A helical protein surface that mixes oily side chains with charged ones poses a double problem for a binder. Nonpolar groups must be covered by partners of matching size and shape, while any charge shut away from water needs a new partner. The target here, a transcriptional regulator or possibly one domain of it, presents such a surface to a helical minibinder of 69 residues. All the structures and binding outcomes that follow come from computation, and none has been measured.

The target sequence is MTHETKTMEVPVAIADRVQALIDGYVANEKFKTERKEVVNNFLAMDGLSCEMAVYSLAQDELLDTLRFVYELSGTNSKFIKNILTQSRENPKKALSDAQRSSVKSMLFNLINDPSVVSAMKEI

The starting binder is SSEEEELRRAADFDVDEARRIVRERLGDGVSPEVVEEAVERARRAFGILKLFLAVVNLSRVLRLAARRR

A model of the two together, with the target as the first chain:
Amino acid sequence: MTHETKTMEVPVAIADRVQALIDGYVANEKFKTERKEVVNNFLAMDGLSCEMAVYSLAQDELLDTLRFVYELSGTNSKFIKNILTQSRENPKKALSDAQRSSVKSMLFNLINDPSVVSAMKEI
Amino acid sequence: SSEEEELRRAADFDVDEARRIVRERLGDGVSPEVVEEAVERARRAFGILKLFLAVVNLSRVLRLAARRR
């Protein structure tokens, strides 16, 4: 209960639409709070647990996470760019075992990058 | 969210691979109880990671919708 409220009379003809607007605002504020909690929990994971969790991701989830975190990092990696381009152009093609292992390792390192951690707190 | 939702989100977690990694990192002499504790922590982390992906995807969709309107 951190928001100021105001009581007002609302014409009956639009009361349902006004209530829907209020409900939408409340739901959005709840989502913002839950998002912060999820991000904080994600950043609080210990290294071993994080590594095992990343290693359990399916290829599409792994690549989606990599793309998001890489875009936050502000770094340039020809390998990551090539992998993301390849997966976009040919999404059903399986990565080789060597590619998958490298992607998992790079994602784990990016998640622990201080600039990425800082950027995630602002999303 | 209920405990059942958390377990459902973690259902795809690769327990056997996690157990293998734990034993590799901590050594074969570590008690089964310590191994299972580490695996359970990793299962919870996987659930958190899946939730994080859902939040990221939803946030991306909302930003695209706002730009179109």

In the starting model, the binder's second helix lies against target L48, E51, M52 and Y55. Its third helix runs along the site, setting I48, L49 and F52 around target F42 and pairing K50 with target E61. Each step applies one or more edits to the best design so far and is compared with that design. Edits always refer to binder residues.

The first step makes R41E, and predicted binding is much weaker. The arginine only grazes target D46 and S49, yet with glutamate in its place the model cannot position the binder reliably. Repulsion between the new carboxylate and target D46 is a plausible cause.

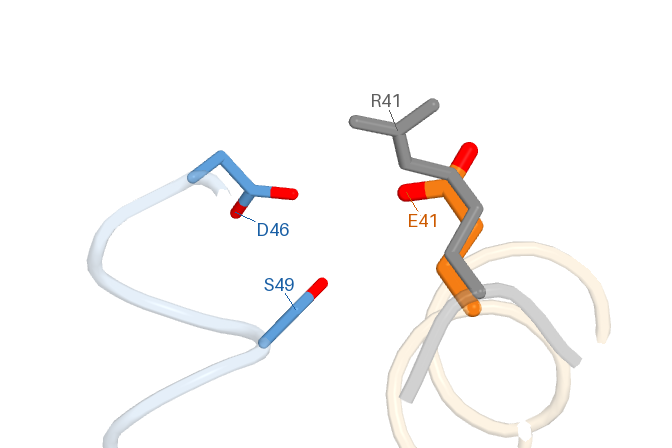
R41E beside target D46 and S49, with the old side chain in gray, the new one in orange and target residues in blue. Here and below, any dashes link polar atoms that lie close in one sampled model; the text counts only contacts that most of the models share.

The next step combines A42N, I48Y and V56M, with a strongly negative predicted effect. Beforehand, binder A42 touches target M52, binder I48 fits against target N41, F42 and M45, and binder V56 meets target F68. The variant has no dependable binding geometry. All three side chains grow, so crowding is a reasonable inference, though it cannot be assigned to one position.

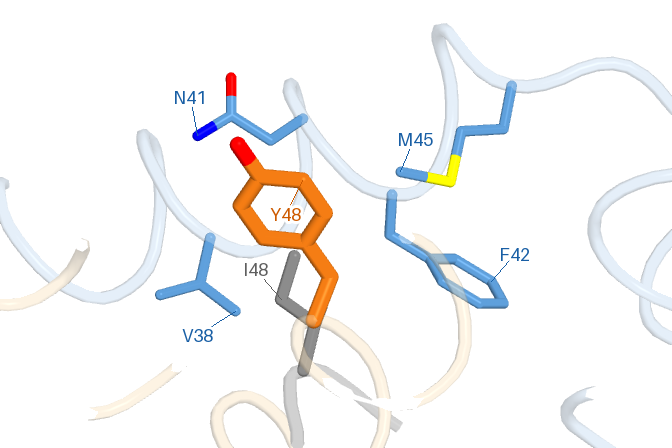
I48Y with target V38, N41, F42 and M45.

With R41L alone, predicted binding is far weaker, and the placement of the binder is again uncertain. Leucine carries no charge, so repulsion cannot account for both results at this position. It may be a poor neighbour for the polar target D46 and S49, but the arginine's faint contacts do little to explain so large a loss.

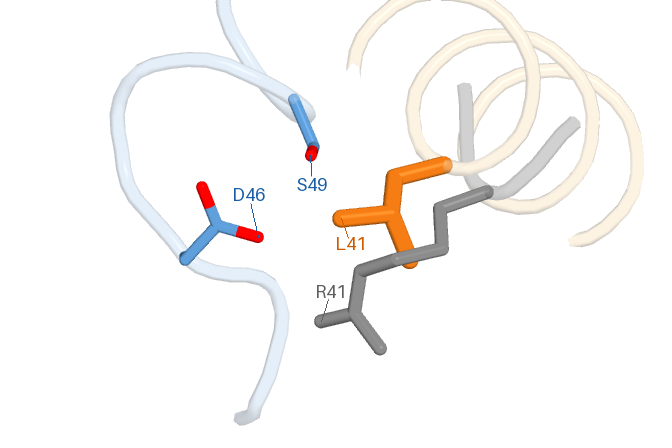
R41L with target D46 and S49.

The step that makes L51K has a positive predicted effect and is carried forward. Leucine and lysine both rest against target V38, so the contacts alone do not explain the gain. One reading is that the hydrocarbon stem of lysine preserves the nonpolar contact, while its charged tip suits the surroundings of nearby target E34.

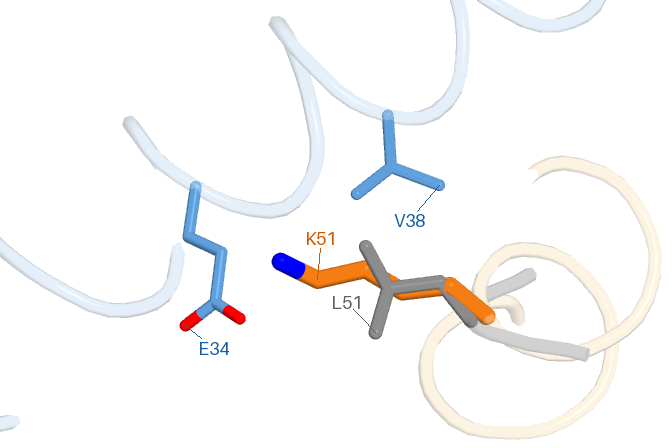
L51K with target E34 and V38.

F13Y, I48K and K51E together weaken predicted binding greatly. The original residues contact target S56, the N41, F42 and M45 patch, and V38, respectively, and no reliable complex emerges once they are replaced. Lysine at binder position 48 would bring a charge into a largely oily patch, and glutamate at 51 reverses the charge just introduced. Either could be costly, and the tyrosine may also contribute.

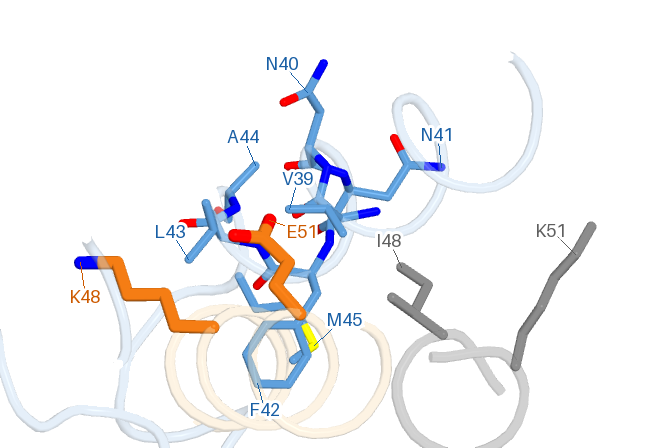
I48K and K51E, with the variant laid onto the earlier design's pose, beside target V39, N40, N41, F42, L43, A44 and M45.

For R41L, A45N and R63N, the predicted effect is strongly negative, and the model settles on no clear arrangement. Binder A45 had been tucked against target M45 and S49, while binder R63 only brushed target L72. Since R41L causes a large loss by itself, this step says little about either asparagine.

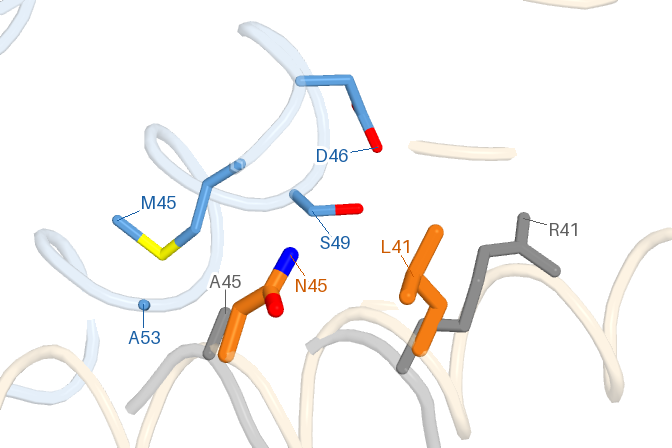
A45N and R41L with target M45, D46, S49 and A53.

A step with F46K, K51L and L62F gives much weaker predicted binding. The phenylalanine at binder position 46 covers target A53, S56 and L57, whereas lysine keeps only S56, adding a hydrogen bond to its backbone. Binder L62 touches target L72 and L110, but F62 finds no lasting partner. Leucine at 51 still meets target V38, although it undoes an earlier gain. Elsewhere, binder K50 no longer lies against target E61, nor binder F52 against target V38. The new hydrogen bond seems unable to repay these combined losses.

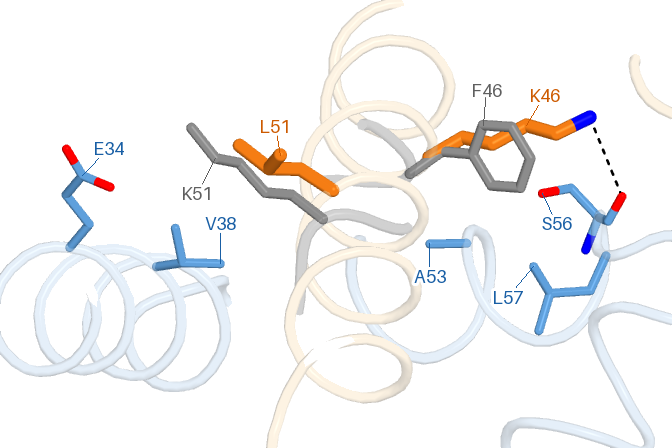
F46K and K51L with target E34, V38, A53, S56 and L57.

Next come A18I, A42H and K50Y, and the predicted effect is heavily negative. Both binder alanines had touched target M52, and binder K50 had formed a salt bridge with target E61. The variant cannot be placed with confidence. Larger side chains may leave too little room for the methionine, and tyrosine cannot supply the lysine's charge, but the step does not separate these possibilities.

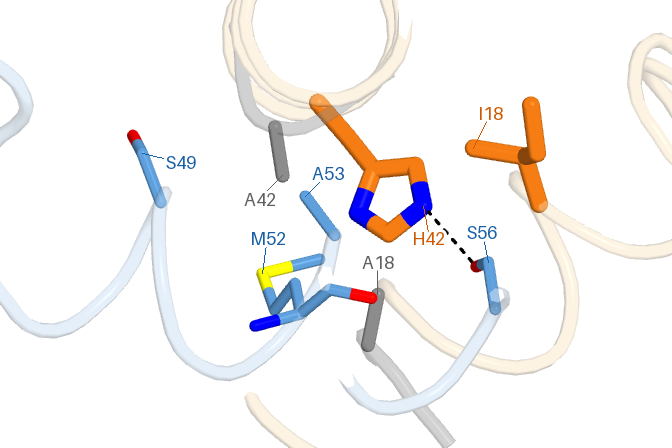
A42H and A18I with target S49, M52, A53 and S56.

When I21A, A45F, L49K and R68V are made together, predicted binding is far weaker, with no trustworthy model of the complex. The edits shorten the side chain covering target M52 and Y55, put a ring where alanine met target M45 and S49, and remove a salt bridge to target E122 and a hydrogen bond to target S118. They also place a charge where binder L49 nestled among target F42, A53, V54 and L57. Burying lysine there looks especially unfavourable, though that is a chemical inference.

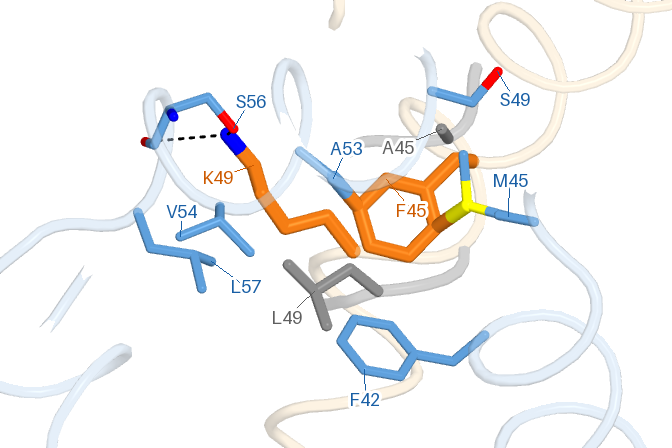
A45F and L49K with target F42, M45, S49, A53, V54, S56 and L57.

The combination R25G, A38L and S59T has a large negative predicted effect, and the binder shifts on the target. Glycine gives up the arginine's contact with target L48 and its salt bridge with target E51, and may loosen the helix as well. Binder position 38 skims target M52 before and after. Serine at 59 lies against target F68, while threonine only just reaches target R35. The lost arginine is a likely contributor, but it is not tested alone.

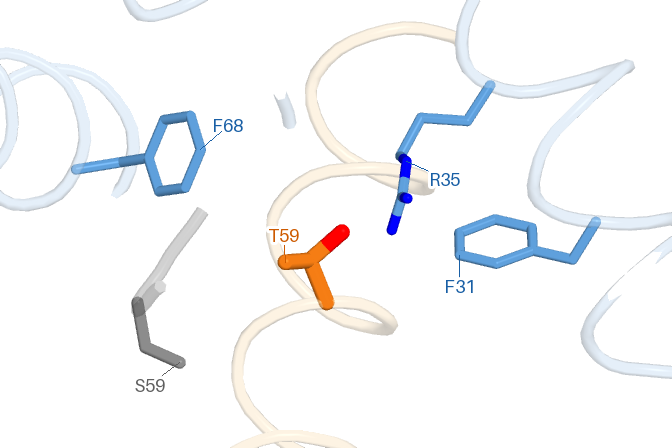
S59T, with the old binder laid onto the new pose, beside target F31, R35 and F68.

With R41Q, predicted binding is essentially unchanged, and the edit is not kept. Glutamine makes the same light contact with target D46 and S49 as arginine does, so a positive charge appears dispensable. Taken with the glutamate and leucine results, this suggests that the position prefers a polar side chain that is not acidic.

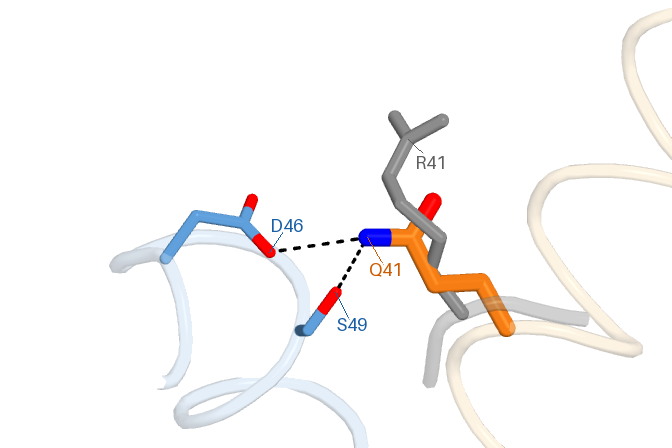
R41Q with target D46 and S49.

E24R, A42G and F46Y jointly strengthen predicted binding, and all three enter the best design so far. Binder E24 has no stable partner, whereas R24 forms a salt bridge with target E51. Alanine at 42 presses on target M52, while glycine lightly touches S49, M52 and A53. Tyrosine at 46 retains the ring's contacts with target A53, S56 and L57. Binder F13, I21 and L26 also gain contacts with target M52, E51 and L48, respectively. The added charge pair and a closer fit around the glycine may both help, but neither is isolated.

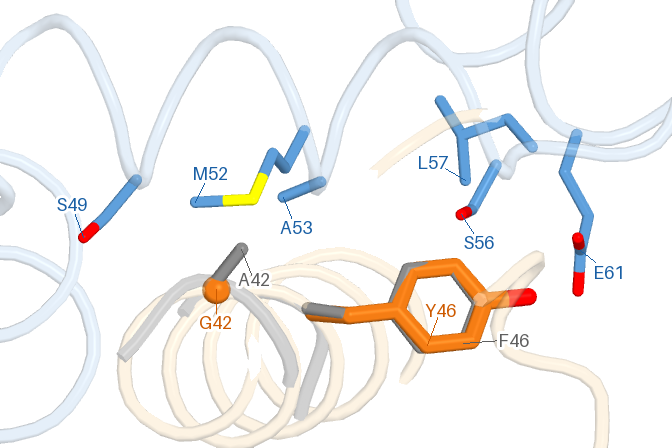
F46Y and A42G with target S49, M52, A53, S56, L57 and E61.

The edit V56F leaves predicted binding about the same and is set aside. Valine and phenylalanine both contact target F68, and the neighbouring binder V55 picks up target E34. This loop position evidently has room for a ring, with no predicted reward for the extra bulk.

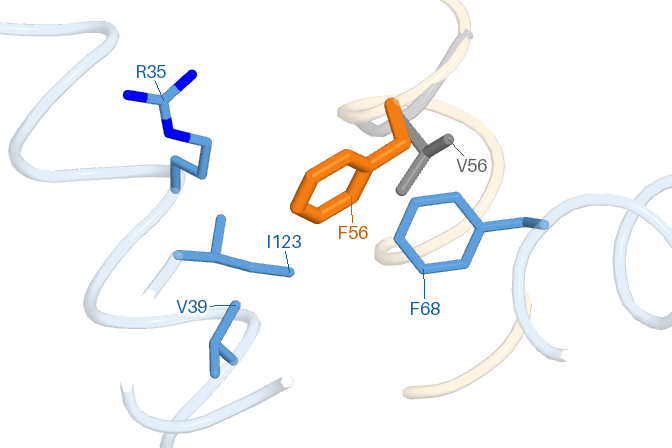
V56F with target R35, V39, F68 and I123.

R60E, L62M, R63E and R68N, all in the binder's fourth helix, have a positive predicted effect and are retained. In the best design so far, none of the four original residues holds a persistent contact. After the edits, binder M62 settles among target V69, L110 and V116, and binder N68 hydrogen-bonds to target E122. Binder E60 lightly touches target R35 and I123, E63 stays unengaged, and binder F52 loses target V38. A flexible methionine may anchor this helix in the nonpolar patch, although the removal of three arginines could matter too.

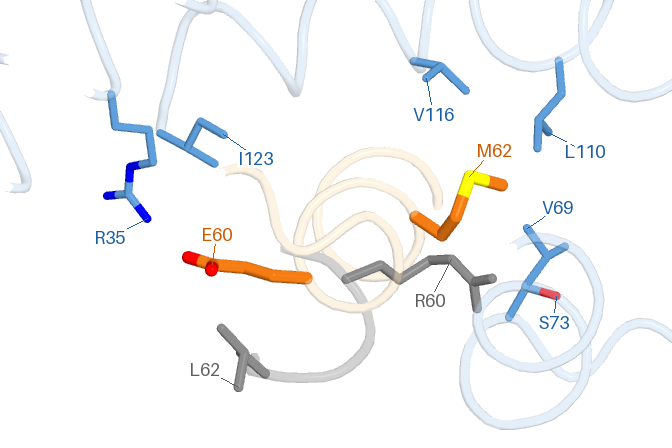
L62M and R60E, with the old binder laid onto the new pose, beside target R35, V69, S73, L110, V116 and I123.

With L7V, L26E and M62Q, predicted binding is weaker. Binder position 7 stays clear of the target in both forms. Glutamate at 26 keeps only a trace of the leucine's contact with target L48, and glutamine at 62 leaves the V69, L110 and V116 patch to graze target E71. Binder L53 trades target L57 for E61, D64 and T65, while binder I48 and V61 lose target M45 and M120, respectively. The likely lesson is that polar groups replace these nonpolar contacts poorly, even at similar size.

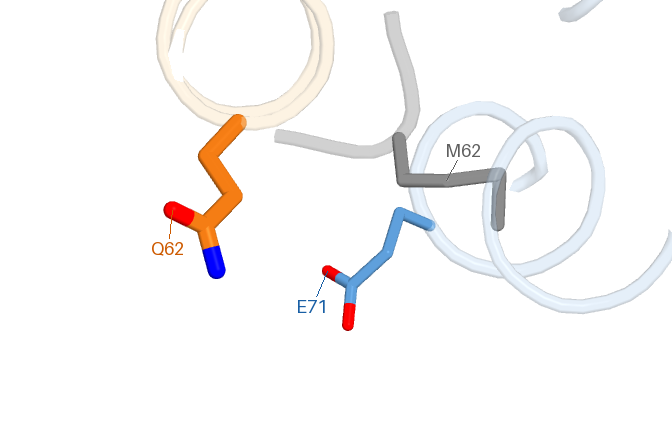
M62Q, with the old binder laid onto the new pose, beside target E71.

The predicted effect of A18E, E60S and N68M is strongly negative. Glutamate at 18 still touches target M52, but now brings a charge to that oily side chain. Serine at 60 loses the light contacts with target R35 and I123, and methionine at 68 drops the hydrogen bond to target E122. Binder F13 moves from target M52 to S56, and binder D14 loses its backbone hydrogen bond to target S56. Binder V39 and Y46 gain target M52 and L57, respectively, apparently without making up the difference. The glutamate may be displacing the nearby loop, though the edits share the result.

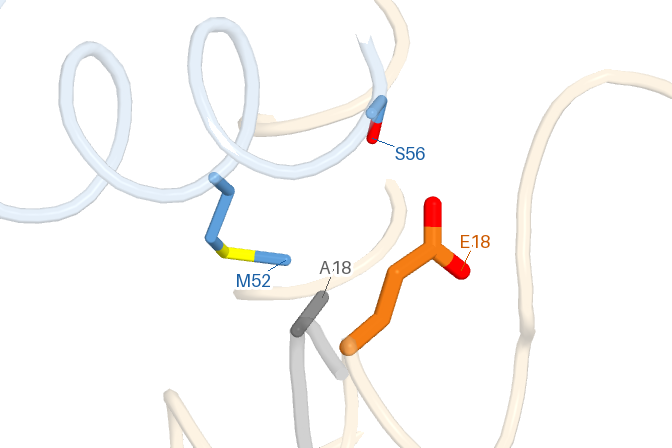
A18E with target M52 and S56.

For Y46M, the predicted effect is neutral, and tyrosine stays. Methionine keeps the contacts with target A53 and S56 and adds L57. Binder K51 gains a salt bridge with target E34 and binder F52 regains target V38, but binder D12 nears the like-charged target E61, and binder K50 and V56 lose their packing with target E61 and I123, respectively. These changes may cancel. Position 46 appears to need a sizeable, mostly nonpolar side chain, which need not be aromatic.

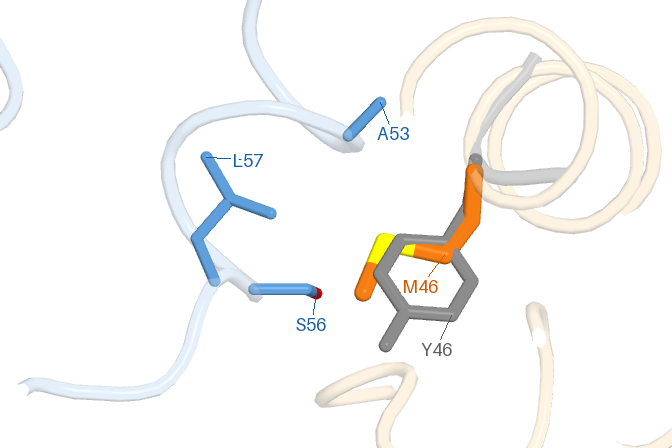
Y46M with target A53, S56 and L57.

The best design overall carries E24R, A42G, F46Y, L51K, R60E, L62M, R63E and R68N. Its predicted binding is much stronger than that of the starting binder, and its interface is modelled with confidence.

Its sequence is SSEEEELRRAADFDVDEARRIVRRRLGDGVSPEVVEEAVERGRRAYGILKKFLAVVNLSEVMELAARNR

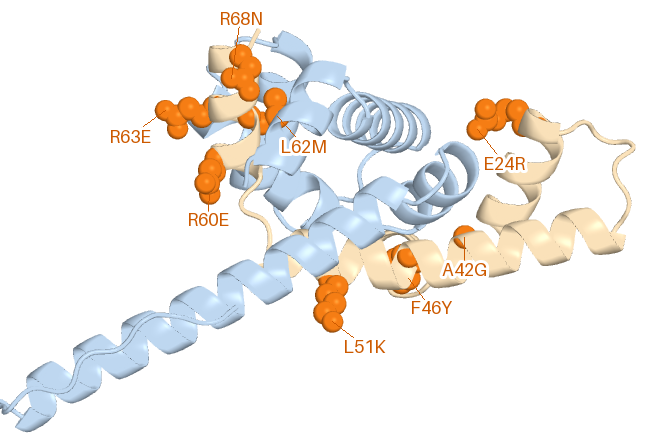
The whole final complex, with the target in pale blue, the binder in pale orange and side chains that differ from the start as orange spheres.

For this target, the predictions favor a nonpolar core, with binder I48, L49 and F52 around target F42 and tyrosine or methionine at binder position 46 over target A53 and S56. They favor small residues at binder positions 18, 42 and 45, along with nonpolar cover for target M52 and L48 from binder I21, V22 and L26. At the far end, the preferred design sets binder M62 among target V69, L110 and V116 and hydrogen-bonds binder N68 to target E122. Its basic residues R24 and R25 face target E51, and its K50 faces target E61.

Single edits give the clearest predictions: lysine over leucine at binder position 51, arginine or glutamine over glutamate or leucine at 41, and no gain from a ring at 56. The rest is inferred from grouped edits and modelled contacts. That evidence argues against enlarging the closely fitted small residues, putting charged or polar groups into the oily patches, and removing the basic partners of the target's glutamates.